Target, insertion element IS150 protein InsJ-like helix-turn-helix domain-containing protein: MEKPTNQQYSFEIKKEVAERHRAGETAMDLAREFGLSSEQLVRAWSWKWRKGGDEALKPKPKGRPKGSVAPKPLSEEEKLRRQIARLEAENAYLKNCGT

Starting antibody Fv, numbered sequentially along each chain: VH: QVQLQQSGAELVKPGASVKLSCKASGYTFTSGLMYWVKQRPGQGLEWIGEIRPENGKTNFNEKFKSKATLTVDKSSSTAYMQLSSLTSEDSAVYYCTRYVDTWYWGQGTLVTVSA VL: DIQMTQSPASLSVSVGETVTITCRASENKDGDVAWYQQKQGKSPQLLVYANAALEDGVPSRFSGSGSGTQYSLKINSLQSEDFGSYYCQHEANDILTFGGGTKLEIK

The predicted pose of the binder on its target:
């Protein structure tokens, strides 16, 4: 899909669409008014805005796709600790139910 | 990077209350919502409720309205959930979670209610 | 609050098969459904939101569909990394409800 300039998907447009959708305007009417390719964009922007606020609608920094800078993953030790805690809770739960 | 650091495991008696914490970093704490989720071991997920840190407004799953109280401390970027009148049904892992550009989850806090 | 009935509760399938998981809302609230994958010992990961929007980085073999009271997640050509638990989540009027989950296991 060829993405137009930032004008069609600007933060300001996304925010206005999300706000108006939250206020009760339909996704169909908003998609038509703003010339959007689908109602799905309205629903997606509204969903993101409600959960993450303005930050969820802003573009990510240019030239840095997620794969080019690895996020700090949990260490293998921390992953294992979380898995152990979950399994220990399950074991304790099952023992209590069996008792 | 976005992190949600939750408080440690709790072993508590029936009828008690417990207050869990979730310290946020790496994003604007007051933007958007903080969610809390329950998961009993080997079982599904339950949405407890949400709080908007900007103004403290909450919405709850009806099942949890009388069980859970959600608060925030904006100065420490920390969200709290208090669970009251604990029973064995409250034994679970509790997560805080937050959407920024994807969902970020805390590591979970195990609460065990045992006589 | 609505209830979400997710089916099946468990499913045993082979790599390469196509799977459909369904969620039914107890009433039509014109809500939005999200789908999550949870692997053992890990937190849930978003796959689909707003009924059919694919989360960035999620393989295109995953797709969501549905409206009203009936919603589905389809996984074409299962891969070994797709085994785990799947949950739907309905949202309407700022109230969220998870389905009961589907454990997807290797046959």
């Amino acid at each position: 899909m060829e993405k137009p300039t930032n004008q069609q998907y600007s933060f300001e447009i996304k925010k206005e669409v999300a706000e108006r959708h939250r206020a009760g305007e339909t996704a169909m009417d908003l998609a038509r008014e703003f010339g959007l390719s689908s109602e799905q964009l309205v629903r997606a922007w509204s969903w993101k805005w409600r959960k993450g606020g303005d930050e969820a609608l802003k573009p990510k920094p240019k030239g840095r796709p997620k794969g080019s800078v690895a996020p700090k993953p949990l260490s293998e030790e921390e992953k294992l600790r979380r898995q152990i805690a979950r399994l220990e809770a399950e074991n304790a739960y099952l023992k209590n139910c069996g008792t | 990077q976005v992190q949600l650091q939750q408080s440690g495991a709790e072993l508590v008696k029936p009828g008690a209350s417990v207050k869990l914490s979730c310290k946020a970093s790496g994003y604007t704490f007051t933007s958007g919502l903080m969610y809390w989720v329950k998961q009993r071991p080997g079982q599904g997920l339950e949405w407890i409720g949400e709080i908007r840190p900007e103004n403290g407004k909450t919405n709850f799953n009806e099942k949890f309205k009388s069980k859970a109280t959600l608060t925030v401390d904006k100065s420490s970027s920390t969200a709290y959930m208090q669970l009251s009148s604990l029973t064995s049904e409250d034994s679970a892992v509790y997560y805080c979670t937050r959407y920024v550009d994807t969902w970020y989850w805390g590591q979970g806090t195990l609460v065990t209610v045992s006589a | 609050d609505i209830q979400m009935t997710q089916s099946p509760a468990s499913l045993s399938v082979s790599v390469g098969e196509t799977v459909t998981i369904t969620c039914r809302a107890s009433e039509n609230k014109d809500g939005d459904v999200a789908w999550y994958q949870q692997k053992q010992g890990k937190s849930p990961q978003l796959l689909v939101y707003a009924n059919a929007a694919l989360e960035d980085g999620v393989p295109s073999r995953f797709s969501g569909s549905g409206s009203g009271t009936q919603y589905s997640l389809k996984i074409n050509s299962l891969q070994s990394e797709d085994f785990g638990s799947y949950y739907c989540q309905h949202e309407a009027n700022d109230i969220l409800t998870f389905g009961g989950g589907t454990k997807l296991e290797i046959k």

Every structure and outcome here comes from computer prediction, and none has been measured in a laboratory.

## Round 1: light-chain A50K

With A50K in CDR-L2, computed binding goes down. Light-chain Ala50 rests against target Arg43 and hydrogen-bonds through its backbone to target Gln40, whereas lysine finds no lasting partner. The antibody repositions, and heavy-chain Tyr99, Asp101 and Trp103 lose contacts. A long, positive side chain probably fits poorly beside an arginine. The starting design remains the incumbent, the best design so far.

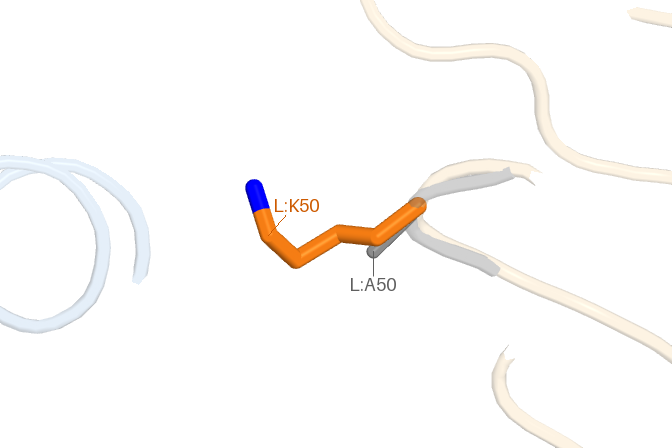
Light-chain A50K, with the old binder overlaid on the new pose; close-ups show the old side chain in gray, the new in orange and target residues in blue, though none is near enough here. Only one of the repeated predictions is pictured each time, with dashes for its possible hydrogen bonds; only those that persist from model to model count as bonds in the text.

## Round 2: light-chain D94I

D94I in CDR-L3 brings a predicted loss. Light-chain Asp94 forms salt bridges with target Arg22 and Arg50. Isoleucine still leans against Arg50 but cannot pair with either charge, which suggests that nonpolar contact alone is not enough here. The substitution is dropped.

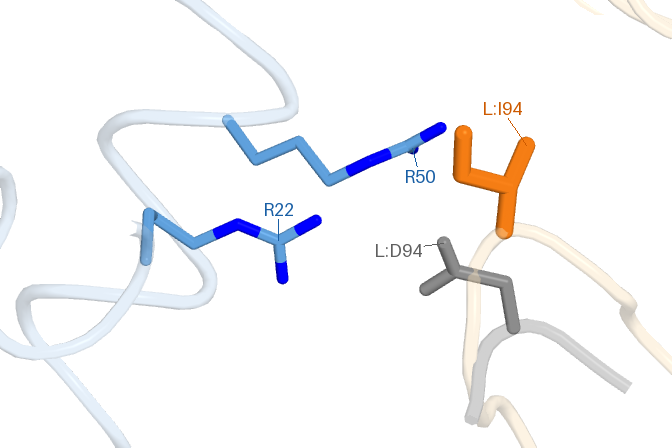
Light-chain D94I with target Arg22 and Arg50.

## Round 3: light-chain E91I

Computed binding falls sharply with E91I, also in CDR-L3. Light-chain Glu91 makes salt bridges to target Arg50 and Lys51, and with isoleucine the complex can no longer be modelled with confidence. Leaving those positive groups without their acidic partner is a likely cause. The incumbent stays.

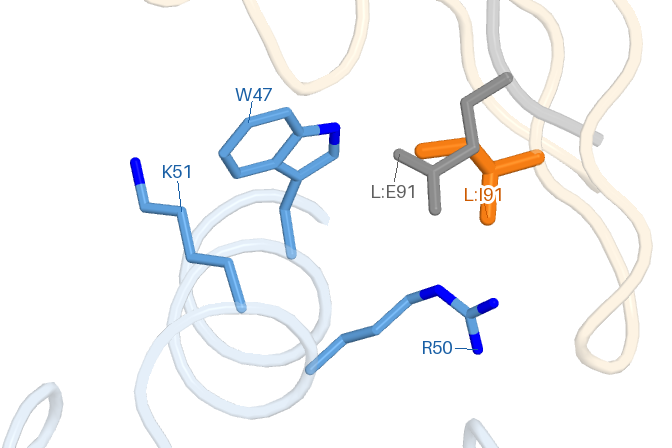
Light-chain E91I with target Trp47, Arg50 and Lys51.

## Round 4: heavy-chain T28L

T28L in CDR-H1 leaves predicted binding about level. Threonine and leucine both only graze target Glu55, although the antibody sits somewhat differently. Extra hydrophobic bulk seems to have little to work with at this edge, and it is not kept.

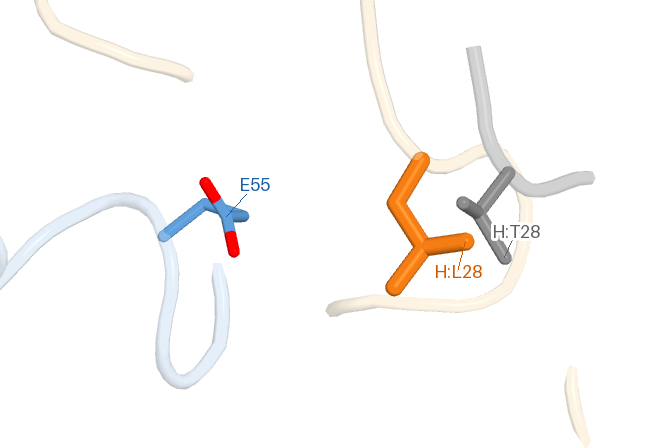
Heavy-chain T28L with target Glu55.

## Round 5: light-chain E91D

E91D gives a predicted loss. Aspartate keeps the salt bridges to target Arg50 and Lys51, but the surroundings change. Light-chain Asp32 now pairs with Arg50, heavy-chain Tyr35 and Glu50 let go of it, and heavy-chain Trp103 leaves Lys51. The shorter acid may hold these target side chains where the heavy chain cannot reach them as well. Glu91 stays.

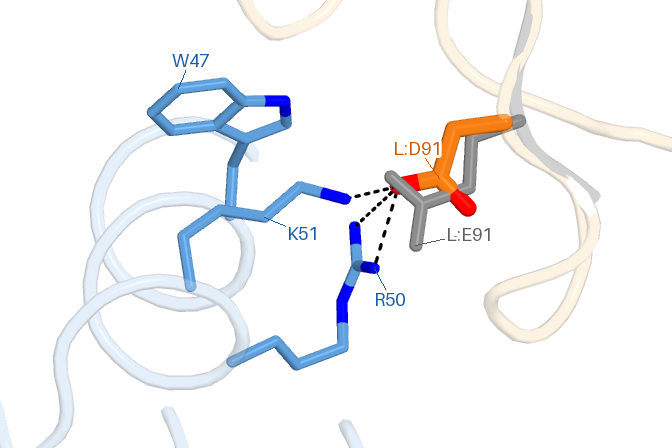
Light-chain E91D with target Trp47, Arg50 and Lys51, the old binder overlaid on the new pose.

## Round 6: light-chain E91Y

The result of E91Y is a large predicted loss. The glutamate's salt bridges give way to an arrangement too uncertain to interpret. Taken together, the variants at light-chain position 91 suggest that negative charge matters most and that glutamate's reach matters too. The incumbent is unchanged.

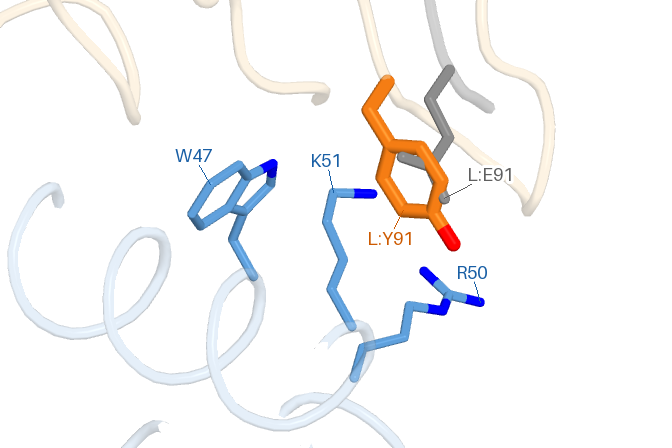
Light-chain E91Y with target Trp47, Arg50 and Lys51.

## Round 7: light-chain A52E

Computed binding holds steady with A52E in CDR-L2. Alanine only brushes target Gln40, while glutamate lies against it. The neutral glutamine offers no salt bridge, which may be why the closer contact earns nothing. The substitution is set aside.

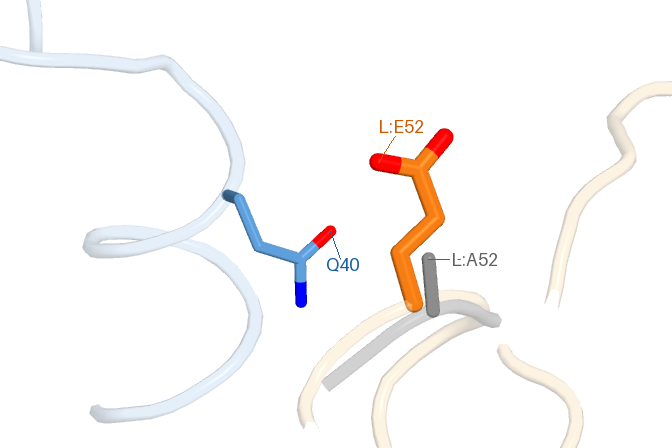
Light-chain A52E with target Gln40.

## Round 8: light-chain G31S+A53S

G31S+A53S, in CDR-L1 and CDR-L2, makes no real difference to predicted binding. Both original residues skim the target. Light-chain Ser31 now hydrogen-bonds through its backbone to target Arg43, and Ser53 bonds to target Gln40. Such bonds may simply replace ones to water. Neither serine is carried forward.

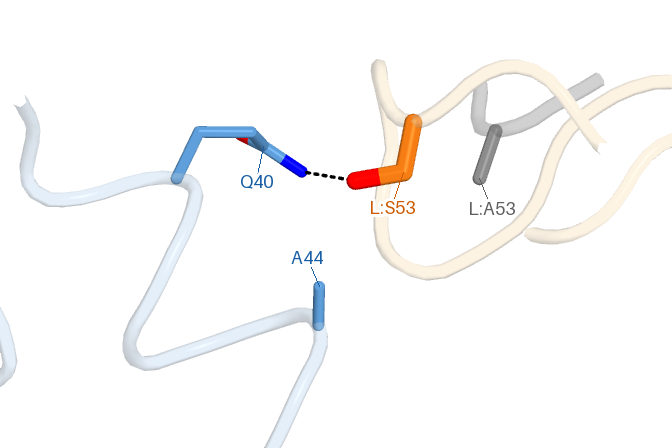
Light-chain A53S with target Gln40 and Ala44.

## Round 9: heavy-chain Y35E

With Y35E, computed binding goes up. Heavy-chain Tyr35, in CDR-H1, hydrogen-bonds to target Arg50 and Lys51 and lies against the lysine. Glutamate trades these contacts for a salt bridge to Lys51, and heavy-chain Arg52 gains a hydrogen bond to the backbone of Arg50. A full negative charge appears to suit this basic patch better than a hydroxyl does. This design becomes the incumbent.

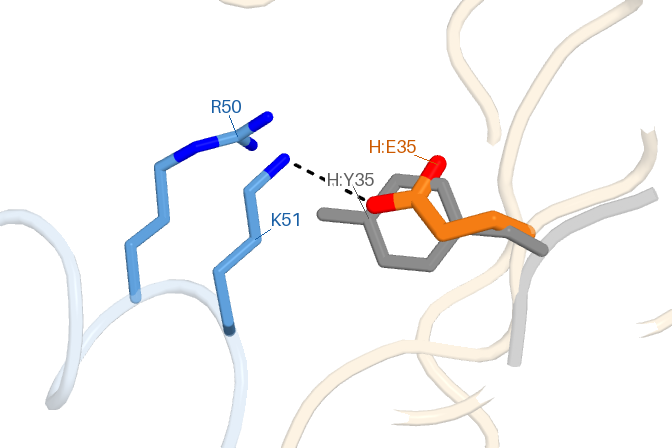
Heavy-chain Y35E with target Arg50 and Lys51.

## Round 10: light-chain D30K

D30K in CDR-L1 produces neither a predicted gain nor a loss. The salt bridge from light-chain Asp30 to target Arg43 disappears, and lysine makes no lasting contact. Light-chain Asp32 also pairs with Arg43, so the lost bridge may be redundant. The incumbent keeps Asp30.

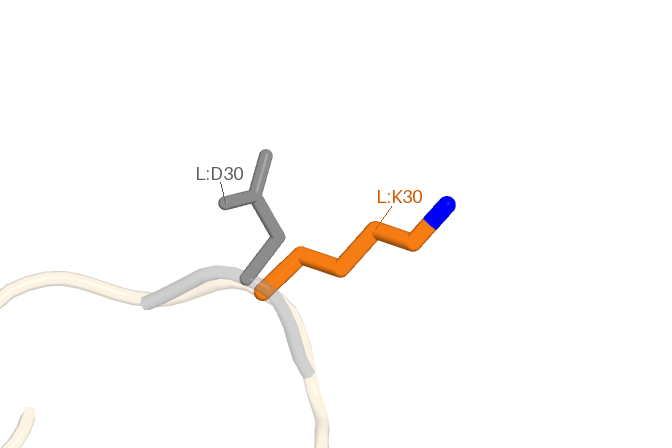
Light-chain D30K, the old binder overlaid on the new pose, with no target residue near enough to draw.

## Round 11: heavy-chain L33N

Computed binding goes down with L33N in CDR-H1. Leucine nestles against target Arg50 and Lys51. Asparagine gives that up for a hydrogen bond to the Arg50 backbone, while the main-chain bond to Lys51 persists. Heavy-chain Ser31 and Asp101 also lose hydrogen bonds, to target Gly52 and Lys60 respectively. In this setting, the new bond apparently does not repay those losses, and Leu33 stays.

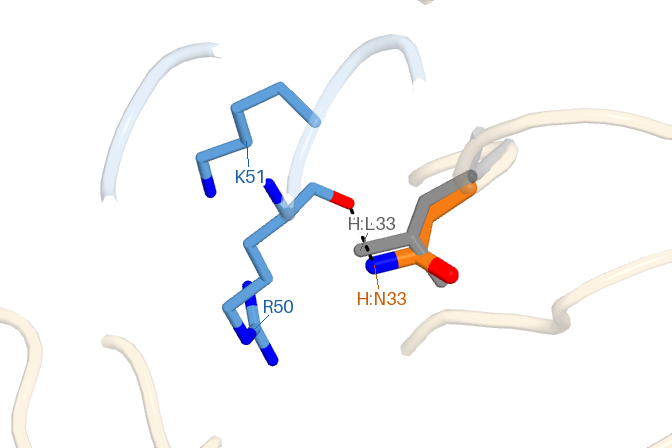
Heavy-chain L33N with target Arg50 and Lys51, the old binder overlaid on the new pose.

## Round 12: heavy-chain E35Y + light-chain D94Y

E35Y+D94Y leads to a steep predicted loss. Heavy-chain Tyr35 restores its original contacts at the cost of the salt bridge to target Lys51. Light-chain Tyr94 lies against target Arg50 but lacks aspartate's bridges to Arg22 and Arg50. Removing acids from both positions fits the lessons of rounds 2 and 9, although each substitution's share is unknown. Both are discarded.

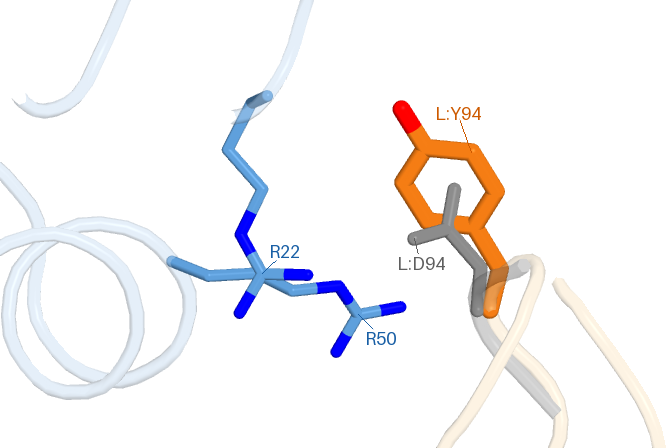
Light-chain D94Y with target Arg22 and Arg50, the old binder overlaid on the new pose.

## Round 13: heavy-chain T102V

T102V in CDR-H3 yields a predicted gain. Neither threonine nor the similarly shaped valine has a lasting contact with the target, and some contacts elsewhere disappear, including the hydrogen bond from light-chain Tyr49 to target Lys48. The contacts do not explain the gain; an effect on the loop's shape is only a guess. Val102 joins Glu35 in the new incumbent.

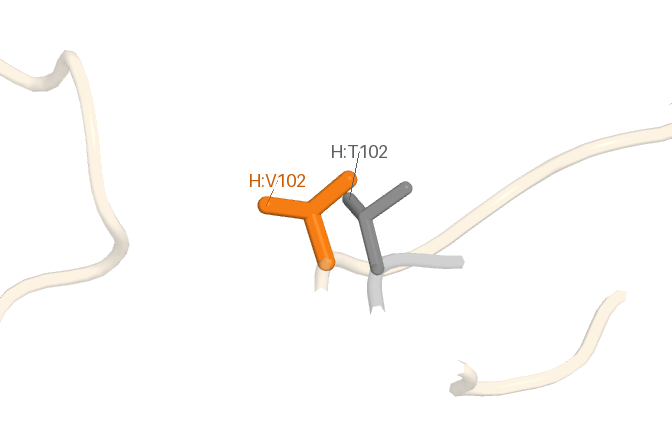
Heavy-chain T102V, with no target residue near enough to draw.

## Round 14: heavy-chain L33N+W103Q

Computed binding rises with L33N+W103Q. Heavy-chain Asn33 again swaps leucine's contact with target Arg50 for a hydrogen bond to its backbone. In CDR-H3, Trp103 lies against target Trp47 and Lys51, which the smaller glutamine hardly reaches. The antibody settles into a new position: heavy-chain Glu35 presses against Lys51, light-chain Asp32 against Arg43, and light-chain Glu91 pairs with Arg22 in place of Lys51 while keeping Arg50.

L33N alone gave a predicted loss in round 11, before Val102 was present, so its effect may depend on its neighbors. Removing the bulky ring could permit the new fit, but W103Q is never tried alone and the credit belongs to the pair. Both enter the incumbent.

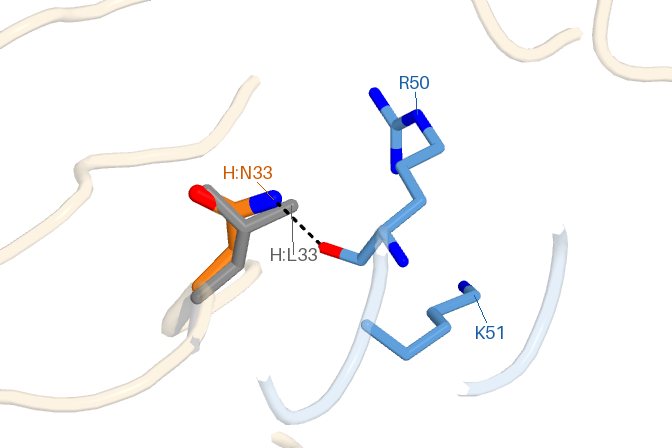
Heavy-chain L33N with target Arg50 and Lys51, the old binder overlaid on the new pose.

## Round 15: light-chain A34P+Y49F

A34P+Y49F comes out as a predicted loss. In CDR-L1, proline grazes target Trp47 just as alanine does. At framework position 49, phenylalanine keeps tyrosine's contacts with target Ala44, Trp47 and Lys48. Light-chain Glu91 bonds to Trp47 and regains Lys51, but heavy-chain Glu35 and light-chain Asp32 and Ala50 fit less snugly. Proline's rigid backbone or the missing hydroxyl could be responsible, and neither substitution is kept.

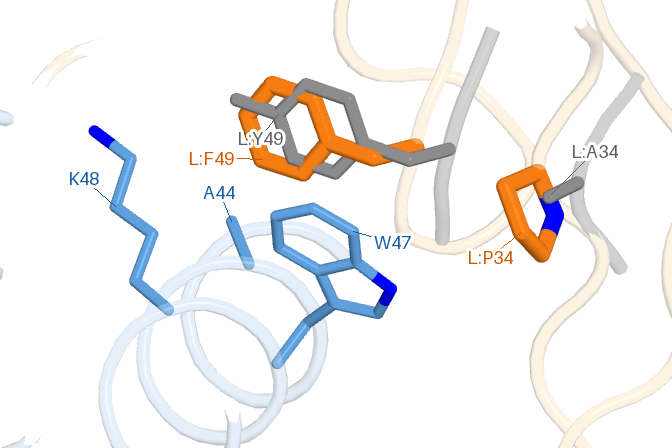
Light-chain A34P+Y49F with target Ala44, Trp47 and Lys48.

## The final design

The best design overall is the round 14 incumbent, with heavy-chain L33N+Y35E+T102V+W103Q and the original light chain. Its interface is modelled with confidence, and its predicted binding is far better than that of the starting design.

Final sequence: VH: QVQLQQSGAELVKPGASVKLSCKASGYTFTSGNMEWVKQRPGQGLEWIGEIRPENGKTNFNEKFKSKATLTVDKSSSTAYMQLSSLTSEDSAVYYCTRYVDVQYWGQGTLVTVSA VL: DIQMTQSPASLSVSVGETVTITCRASENKDGDVAWYQQKQGKSPQLLVYANAALEDGVPSRFSGSGSGTQYSLKINSLQSEDFGSYYCQHEANDILTFGGGTKLEIK

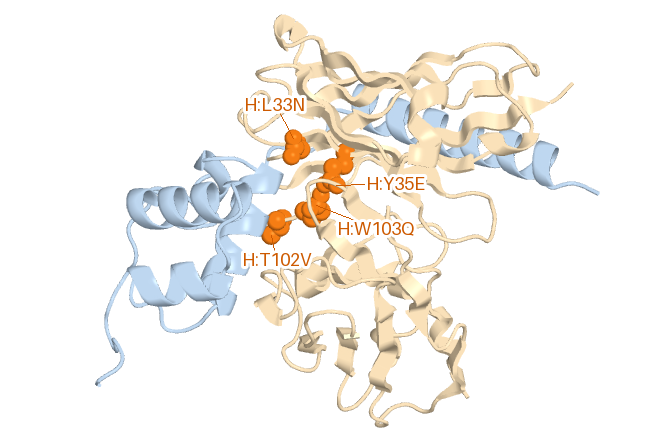
The whole final complex, with the target in pale blue, the binder in pale orange and the side chains that differ from the start as orange spheres.

## What the target wants

The predictions favor acidic side chains around target Arg22, Arg50 and Lys51: glutamate at light-chain 91, aspartate at light-chain 94 and glutamate at heavy-chain 35. Heavy-chain Glu50, never varied, also pairs with Arg50. At target Arg43, light-chain Asp30 appears dispensable while Asp32 is present.

Beside this charged patch, the models keep heavy-chain Tyr99 and light-chain Leu46 and Tyr49 against target Trp47, with the tyrosines also covering Lys48. They prefer a small alanine to lysine at light-chain 50, and valine to threonine at heavy-chain 102. Heavy-chain Asn33, which bonds to the target backbone, is favored only in the company of Val102 and Gln103.

The predictions argue against replacing the central acids with hydrophobic or aromatic residues, shortening light-chain Glu91, or combining light-chain Pro34 with Phe49. Extra contacts at the edges, near target Gln40 and Glu55, bring no computed benefit.